Q: What are we starting from?

A: A 67-residue minibinder against an OmpA/MotB domain protein from Thiorhodococcus. The structures and effects on binding are a model's predictions, presumably sensible guesses but not measurements.

Q: Here is the target: MRKTSVRFALAMGFVSAFTLAGCSSVPKNSPPPPAPVPTFTLEGVNFANDSDRLSASADSTLTQAADALKQMPEQPYEVAGYTDSNASDAYNQDLSERRAMRVRSRLIDLGVPGSQLTAKGYGESQPVADNATASGRAANRRVEIRPF

And the starting binder: QAVIVGALLAGGSGGSRSRRRLLRRQLRRAEAEARRARRNARSSRDERYYKMYKAIIKLARQQLRKA

Predicted structure:
Amino acid sequence: MRKTSVRFALAMGFVSAFTLAGCSSVPKNSPPPPAPVPTFTLEGVNFANDSDRLSASADSTLTQAADALKQMPEQPYEVAGYTDSNASDAYNQDLSERRAMRVRSRLIDLGVPGSQLTAKGYGESQPVADNATASGRAANRRVEIRPF
Amino acid sequence: QAVIVGALLAGGSGGSRSRRRLLRRQLRRAEAEARRARRNARSSRDERYYKMYKAIIKLARQQLRKA
């Protein structure tokens, strides 16, 4: 009882996200999962209203984000653009995509390998704050740099 | 804590005291994760992961000084 249960209880310290899927009958000898990589949220990357133009303060932030990304060039990241809810879905989709591409382009100029980055606009979807308030809308006008 | 929101950027609205408190909390979490990553580093990938966290901590500290 004790020997067999301990060895193949499959309850030992590897109960990871993989094992929680119920498909983690993976052999015990599998290498441990890689450590999670951080997500970058660039909430302070300001665009003028209806613009894809980056401010000077955003450039300092992007320089430092690029330095972090270059430490793990093998880890792909997505530059995800978002808007608030004040315009049509189609308009916001296009604007968010342009903002994401602008940020990606700047990161490449700062030395991030182009193959490490994709860009995608998400429009007004996935709000992080209340669109009914000015401060909430400002928080929703953001770019996220997240592992892909 | 498996994933940390990395870039903490000034520029949003809201009270500066409340934003500084959030940034400090997030910085402490990143510093704890970096210490853990350093202790557990076993491969060159683990070292690159640690270096990435160091760069993020540097960014967060700089933002706190300006806030």
């Amino acid at each position: 009882m004790r020997k067999t249960s301990v060895r193949f209880a499959l309850a030992m310290g590897f109960v990871s996200a993989f094992t929680l899927a119920g498909c983690s009958s993976v052999p015990k000898n599998s290498p441990p999962p890689p450590a999670p990589v951080p997500t970058f949220t660039l909430e302070g990357v300001n665009f003028a209203n209806d613009s894809d133009r980056l401010s000077a303060s955003a450039d300092s932030t992007l320089t430092q984000a690029a330095d972090a990304l270059k430490q793990m060039p093998e880890q792909p990241y997505e530059v995800a653009g978002y808007t608030d809810s004040n315009a049509s879905d189609a308009y916001n989709q296009d604007l968010s995509e342009r903002r994401a591409m602008r940020v990606r382009s700047r990161l490449i100029d700062l030395g991030v390998p182009g193959s490490q980055l994709t860009a995608k606009g998400y429009g007004e979807s996935q709000p992080v704050a209340d669109n009914a308030t000015a401060s909430g809308r400002a928080a929703n006008r953001r770019v996220e740099i997240r592992p892909f | 804590q498996a994933v940390i929101v990395g870039a903490l950027l000034a520029g949003g609205s809201g009270g500066s005291r409340s934003r500084r408190r959030l940034l400090r909390r997030q910085l402490r979490r990143a510093e704890a994760e970096a210490r853990r990553a350093r202790r557990n580093a076993r491969s060159s990938r683990d070292e690159r992961y640690y270096k990435m966290y160091k760069a993020i901590i540097k960014l967060a500290r700089q933002q706190l000084r300006k806030a």

How do they fit together?

A: Mostly through the binder's second helix. Y49 and Y53 lie along target A35 to P38, M52 nestles against target A68, L69, M72 and Y77, and I56 meets target P38 and F40. R48 forms a salt bridge with target E74. This design is our first incumbent, the best so far.

Q: The first design makes the changes A10V, R19K and Q62R. Of the old residues, only Q62 has a steady contact, a hydrogen bond to target Q64. What happens?

A: Predicted affinity holds about level, so the incumbent stays. The binder shifts, and loop residue V10 meets target E43, while R62 only grazes target Q64. Gain and loss may cancel.

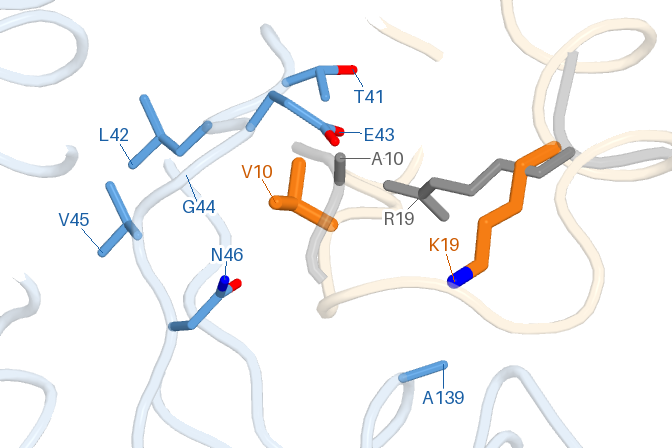
A10V and R19K with target T41 to N46, showing old side chains in gray, new in orange and target residues in blue. Here and below, any dashes link polar atoms that lie close in one sampled model; the text counts only contacts that most of the models share.

Q: What about R19H, in the first helix and off the interface, with Q62N at that hydrogen bond?

A: Predicted affinity rises, and both changes are carried forward. The shorter N62 keeps the bond to target Q64, and H19 finds no steady partner. R48 gains target M72 while M52 loses target L69, which leaves the improvement without a clear explanation.

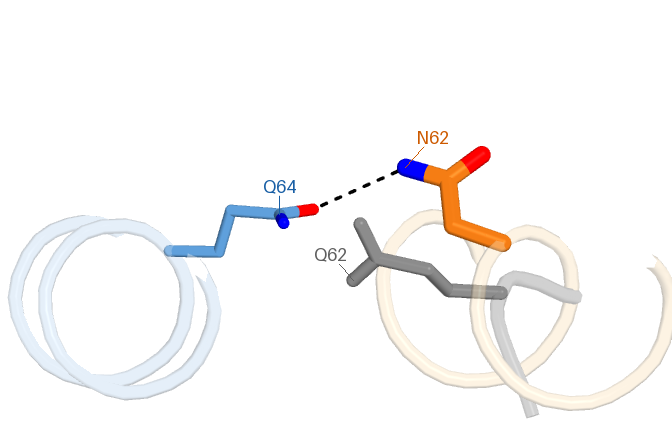
Q62N beside target Q64.

Q: Next come I4F, L59M and Q63V. Strand residue I4 has no steady contact, L59 rests on target F40, Q64 and A65, and Q63 touches target E43.

A: There is little difference in predicted affinity, and none is kept. F4 reaches target T39, V63 loses contact, and M59 keeps leucine's partners, suggesting that a flexible hydrophobic substitute fits.

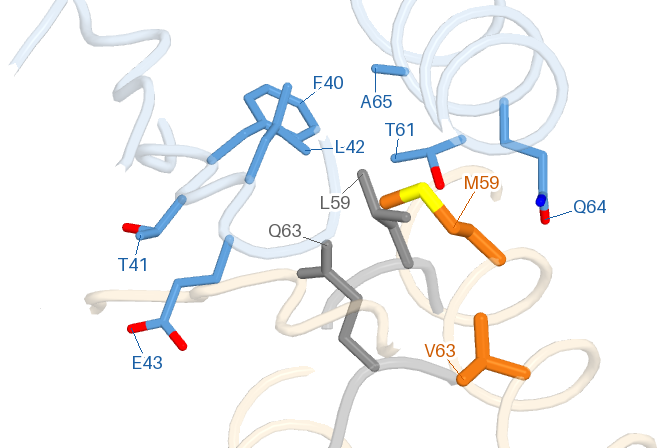
L59M and Q63V with target F40, E43, Q64 and A65.

Q: And L59Q at that same site, with Q26R at a first-helix position lacking steady contact?

A: Predicted affinity falls sharply, and no reliable pose emerges. A polar amide probably suits target F40 and A65 poorly, though Q26R could contribute.

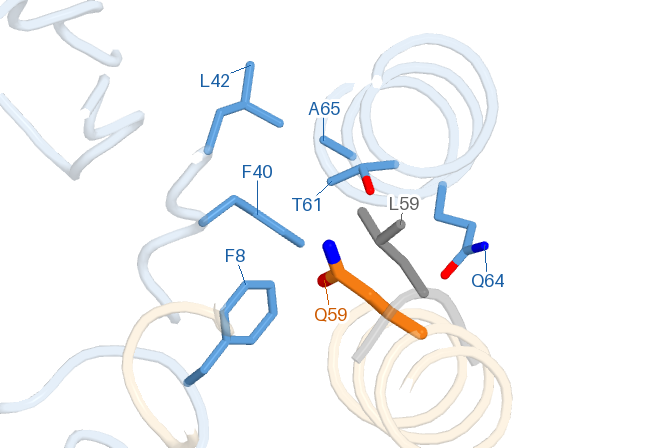
L59Q with target F40, Q64 and A65.

Q: How about Q1L and Y49I? Q1 has no steady partner, while Y49 covers target A35, P36, V37 and M72 and hydrogen-bonds to that proline's backbone.

A: Predicted affinity falls. I49 loses target P36, and in the shifted pose L59 leaves target F40 and A65. Isoleucine branches close to the backbone, which may be awkward in this helix.

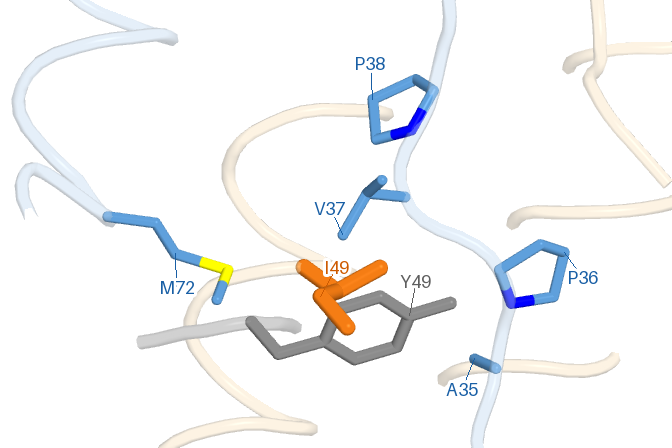
Y49I with target A35 to P38 and M72.

Q: Suppose Q1L comes instead with R45W, replacing a second-helix arginine that leans on target M72?

A: That brings a large fall in predicted affinity, with the binder's placement uncertain. The bulky ring may not fit where arginine does, but the changes are not separated.

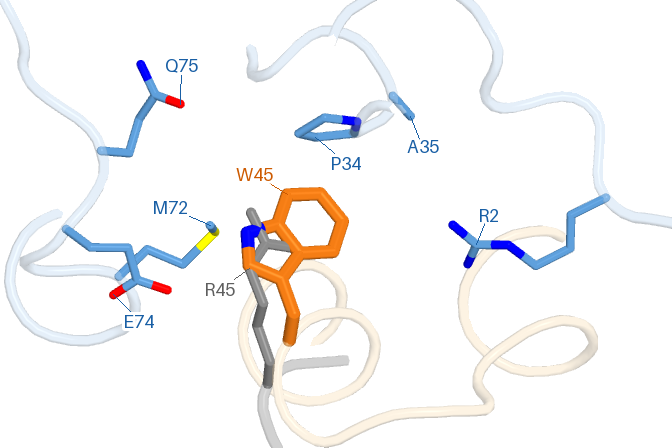
R45W with target M72, E74 and Q75.

Q: Another design replaces the same Y49 through Y49L, adding G15M and R17P where the loop enters the first helix, clear of the target.

A: Predicted affinity rises, and all three join the incumbent. The pose shifts: L49 holds target A35, V37 and M72, and M52 gains target P38 and A68. Tyrosine's hydrogen bond appears dispensable. Isoleucine makes the same contacts, so the difference may lie in leucine's greater liking for helices or in the accompanying changes, although M15 and P17 make no steady contact.

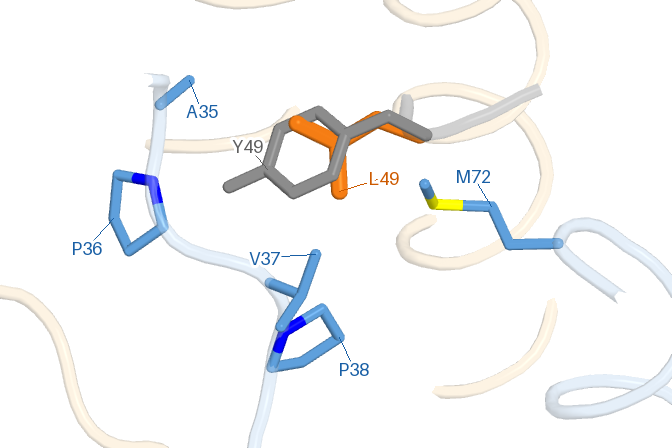
Y49L with target A35 to P38 and M72.

Q: What of V3D and G6Y in the strand? V3 brushes target T39, and G6 brushes target F40 and T41.

A: Here predicted affinity falls. The binder moves, D3 loses contact, and Y6 only skims target T39 and T41. Aspartate is a poor strand former, which may matter.

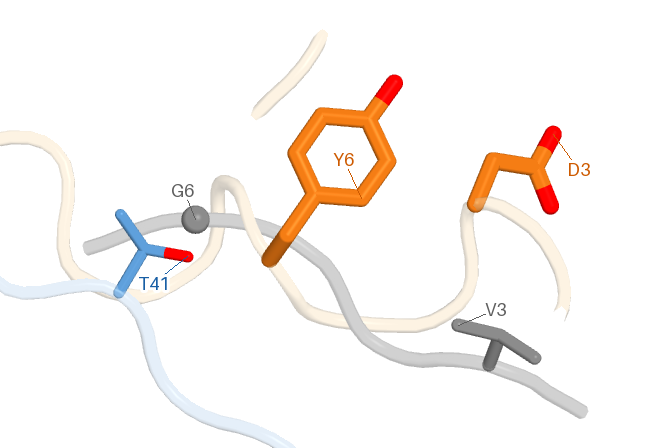
V3D and G6Y with target T41.

Q: Now R48E, K51Q and K58L. R48 pairs with target E74, both R48 and K51 touch target Q71, and K58 grazes target Q64.

A: Predicted affinity falls steeply, leaving no trustworthy pose. E48 would plausibly repel target E74, but three positive charges disappear together, so the blame cannot be assigned to one.

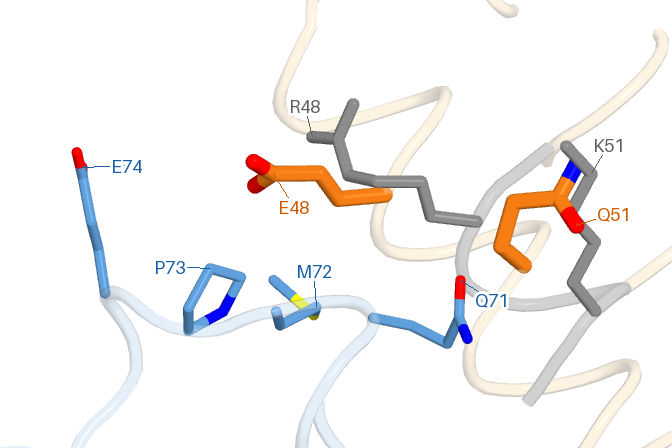
R48E and K51Q with target Q71 to E74.

Q: What do A7F and L49F do? A7 makes backbone hydrogen bonds with target T41 and E43, and L49 sits on target A35, V37 and M72.

A: They produce a fall in predicted affinity. F49 adds target P36, but the pose shifts, F7 loses the backbone bonds, and M52 leaves target A68 and L69. Disturbed strand pairing may outweigh the added contact.

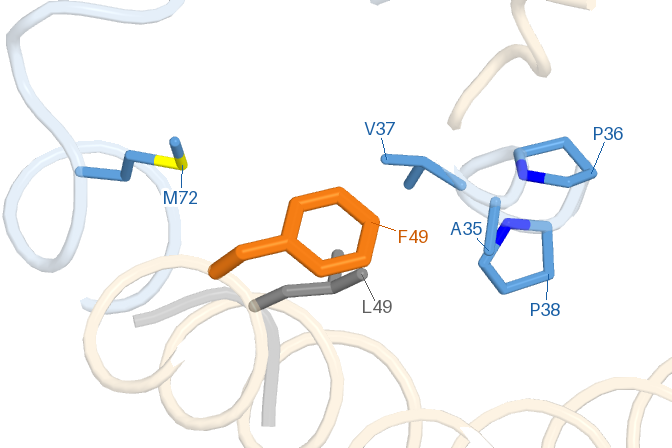
L49F with target A35 to P38 and M72.

Q: Take Q1E with L59F. In this incumbent, Q1 brushes target P36, and L59 lies against target T61 and Q64.

A: Predicted affinity falls a long way. E1 still brushes the proline, but F59 settles on target T63 and Q64, and N62 loses its hydrogen bond. The rigid ring may be too bulky here.

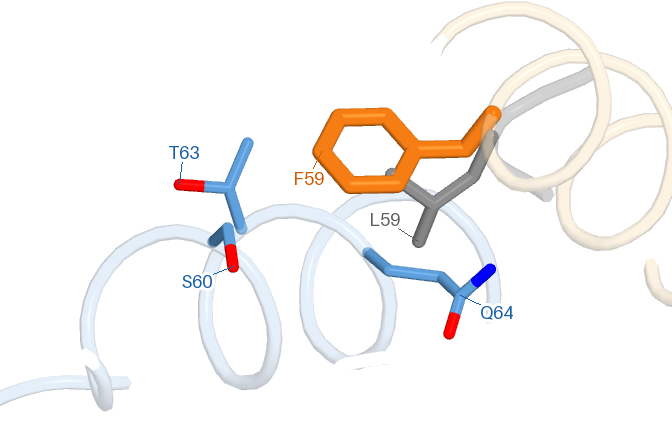
L59F with target S60, T63 and Q64.

Q: And Q1L with R45E, changing the residues next to target P36 and M72, respectively?

A: The fall in predicted affinity is large, and no pose is dependable. A negative charge near target E74 may be unwelcome. Both replacements of R45 come with Q1L, however, so arginine's importance remains an inference.

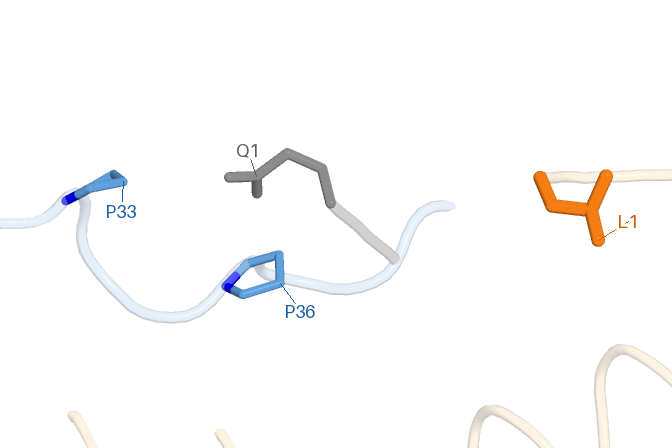
Q1L with target P33 and P36.

Q: What about Y53I and I56V? Y53 touches target P38 and hydrogen-bonds to the backbone of target P36, while I56 contacts target P38, F40 and A68.

A: With these, predicted affinity falls. I53 cannot make that bond, V56 no longer reaches target A68, and N62 loses its bond as the binder shifts. Smaller side chains probably fill this surface less well.

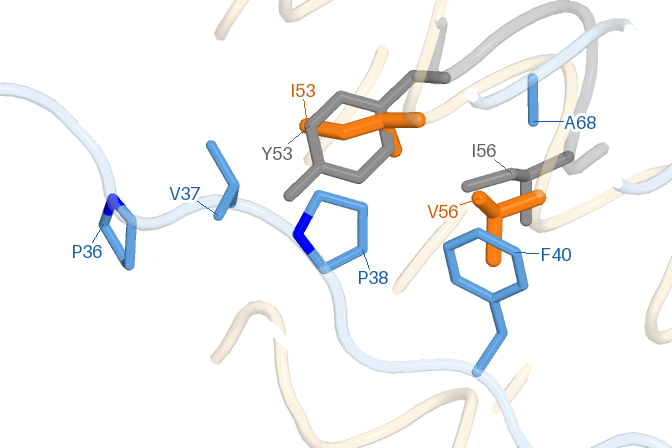
Y53I and I56V with target P36, P38, F40 and A68.

Q: Then L59K and N62Q, where the leucine meets target T61 and Q64 and the asparagine bonds to the latter?

A: Predicted affinity falls heavily. K59 retains only target Q64, and Q62 has no steady contact. Charge seems ill suited to position 59, though the lost hydrogen bond may also count.

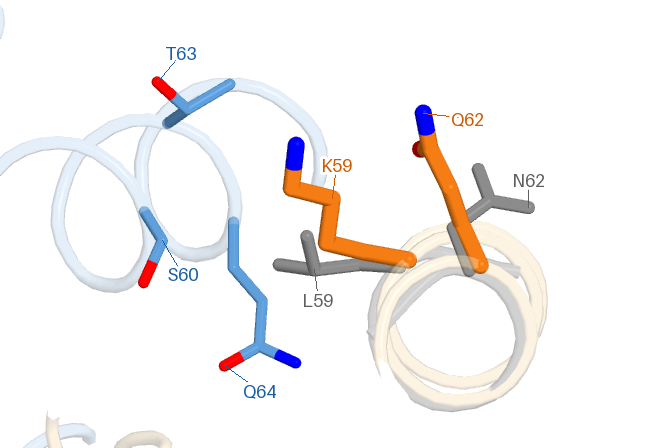
L59K and N62Q with target S60, T63 and Q64.

Q: How does L59Q fare alongside I56F, which replaces the isoleucine on target P38, F40 and A68?

A: Predicted affinity falls far, and the binder cannot be placed with confidence. F56 may crowd its site while Q59 removes a hydrophobic contact.

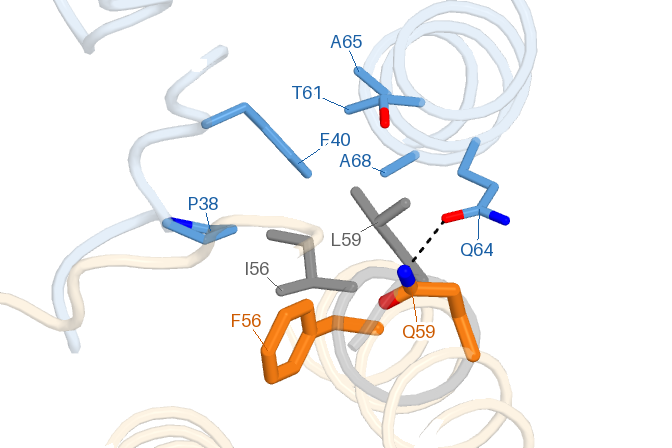
L59Q and I56F with target P38, F40, T61, Q64 and A68.

Q: Consider A10E and E33V. Loop residue A10 shares a backbone hydrogen bond with target G44, and first-helix E33 just reaches target P36.

A: Predicted affinity rises greatly, making this the incumbent. E10 lies against target G44 and V45 and hydrogen-bonds to the latter's backbone. L9 gains a backbone hydrogen bond to target T61 and V3 meets target P38, though I56 loses target A68. Better loop anchoring is a plausible cause, but V33, lightly touching target A35 and P36, may help by removing a charge beside nonpolar residues.

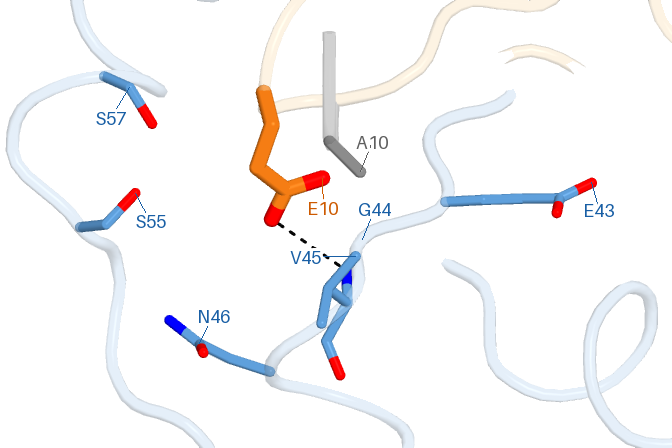
A10E with target E43 to N46.

Q: And V3D with I56V? V3 now touches target P38 and pairs with the backbone of target T39, while I56 rests on target P38 and F40.

A: Predicted affinity falls sharply. V56 keeps both partners, but the binder shifts, D3 disengages, and V5 and A7 lose backbone bonds along target T39 to T41. As in the other V3D design, aspartate may unsettle the strand.

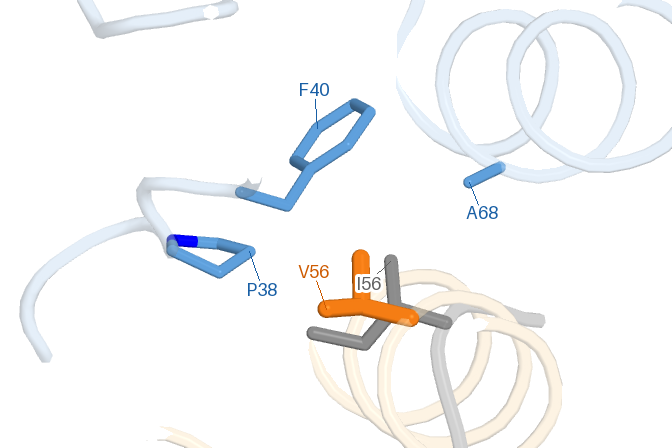
I56V with target P38, F40 and A68.

Q: Which design comes out best overall?

A: The one carrying A10E, G15M, R17P, R19H, E33V, Y49L and Q62N, with a confidently modelled interface and predicted affinity far above the start.

Its sequence is: QAVIVGALLEGGSGMSPSHRRLLRRQLRRAEAVARRARRNARSSRDERLYKMYKAIIKLARNQLRKA

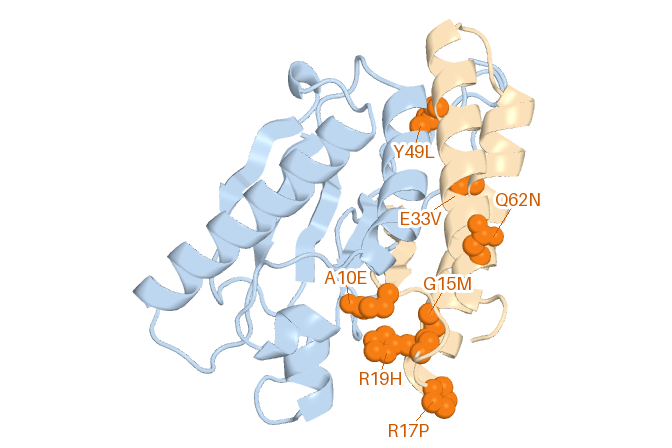
The final complex, with the target pale blue, the binder pale orange and side chains that differ from the start as orange spheres.

Q: So what does this target want from a binder?

A: The predictions favor a strand, a loop and a helix working together. V3, V5 and A7 pair backbones with target T39, T41 and E43. In the loop, L9 tucks against target L42, F47, A58 and L62, and E10 bonds to the backbone of target V45.

Along the helix, they favor medium-sized hydrophobic side chains at L49, M52, I56 and L59, hydrogen bonds from Y53 and N62, and positive R45, R48 and K51 near target Q71 to E74.

They disfavor aspartate at binder position 3, aromatic rings at 6 and 7, losing those positive charges, shrinking 53, resizing 56, and polar or aromatic residues at 59. Because every design combines changes, each of these preferences is an inference.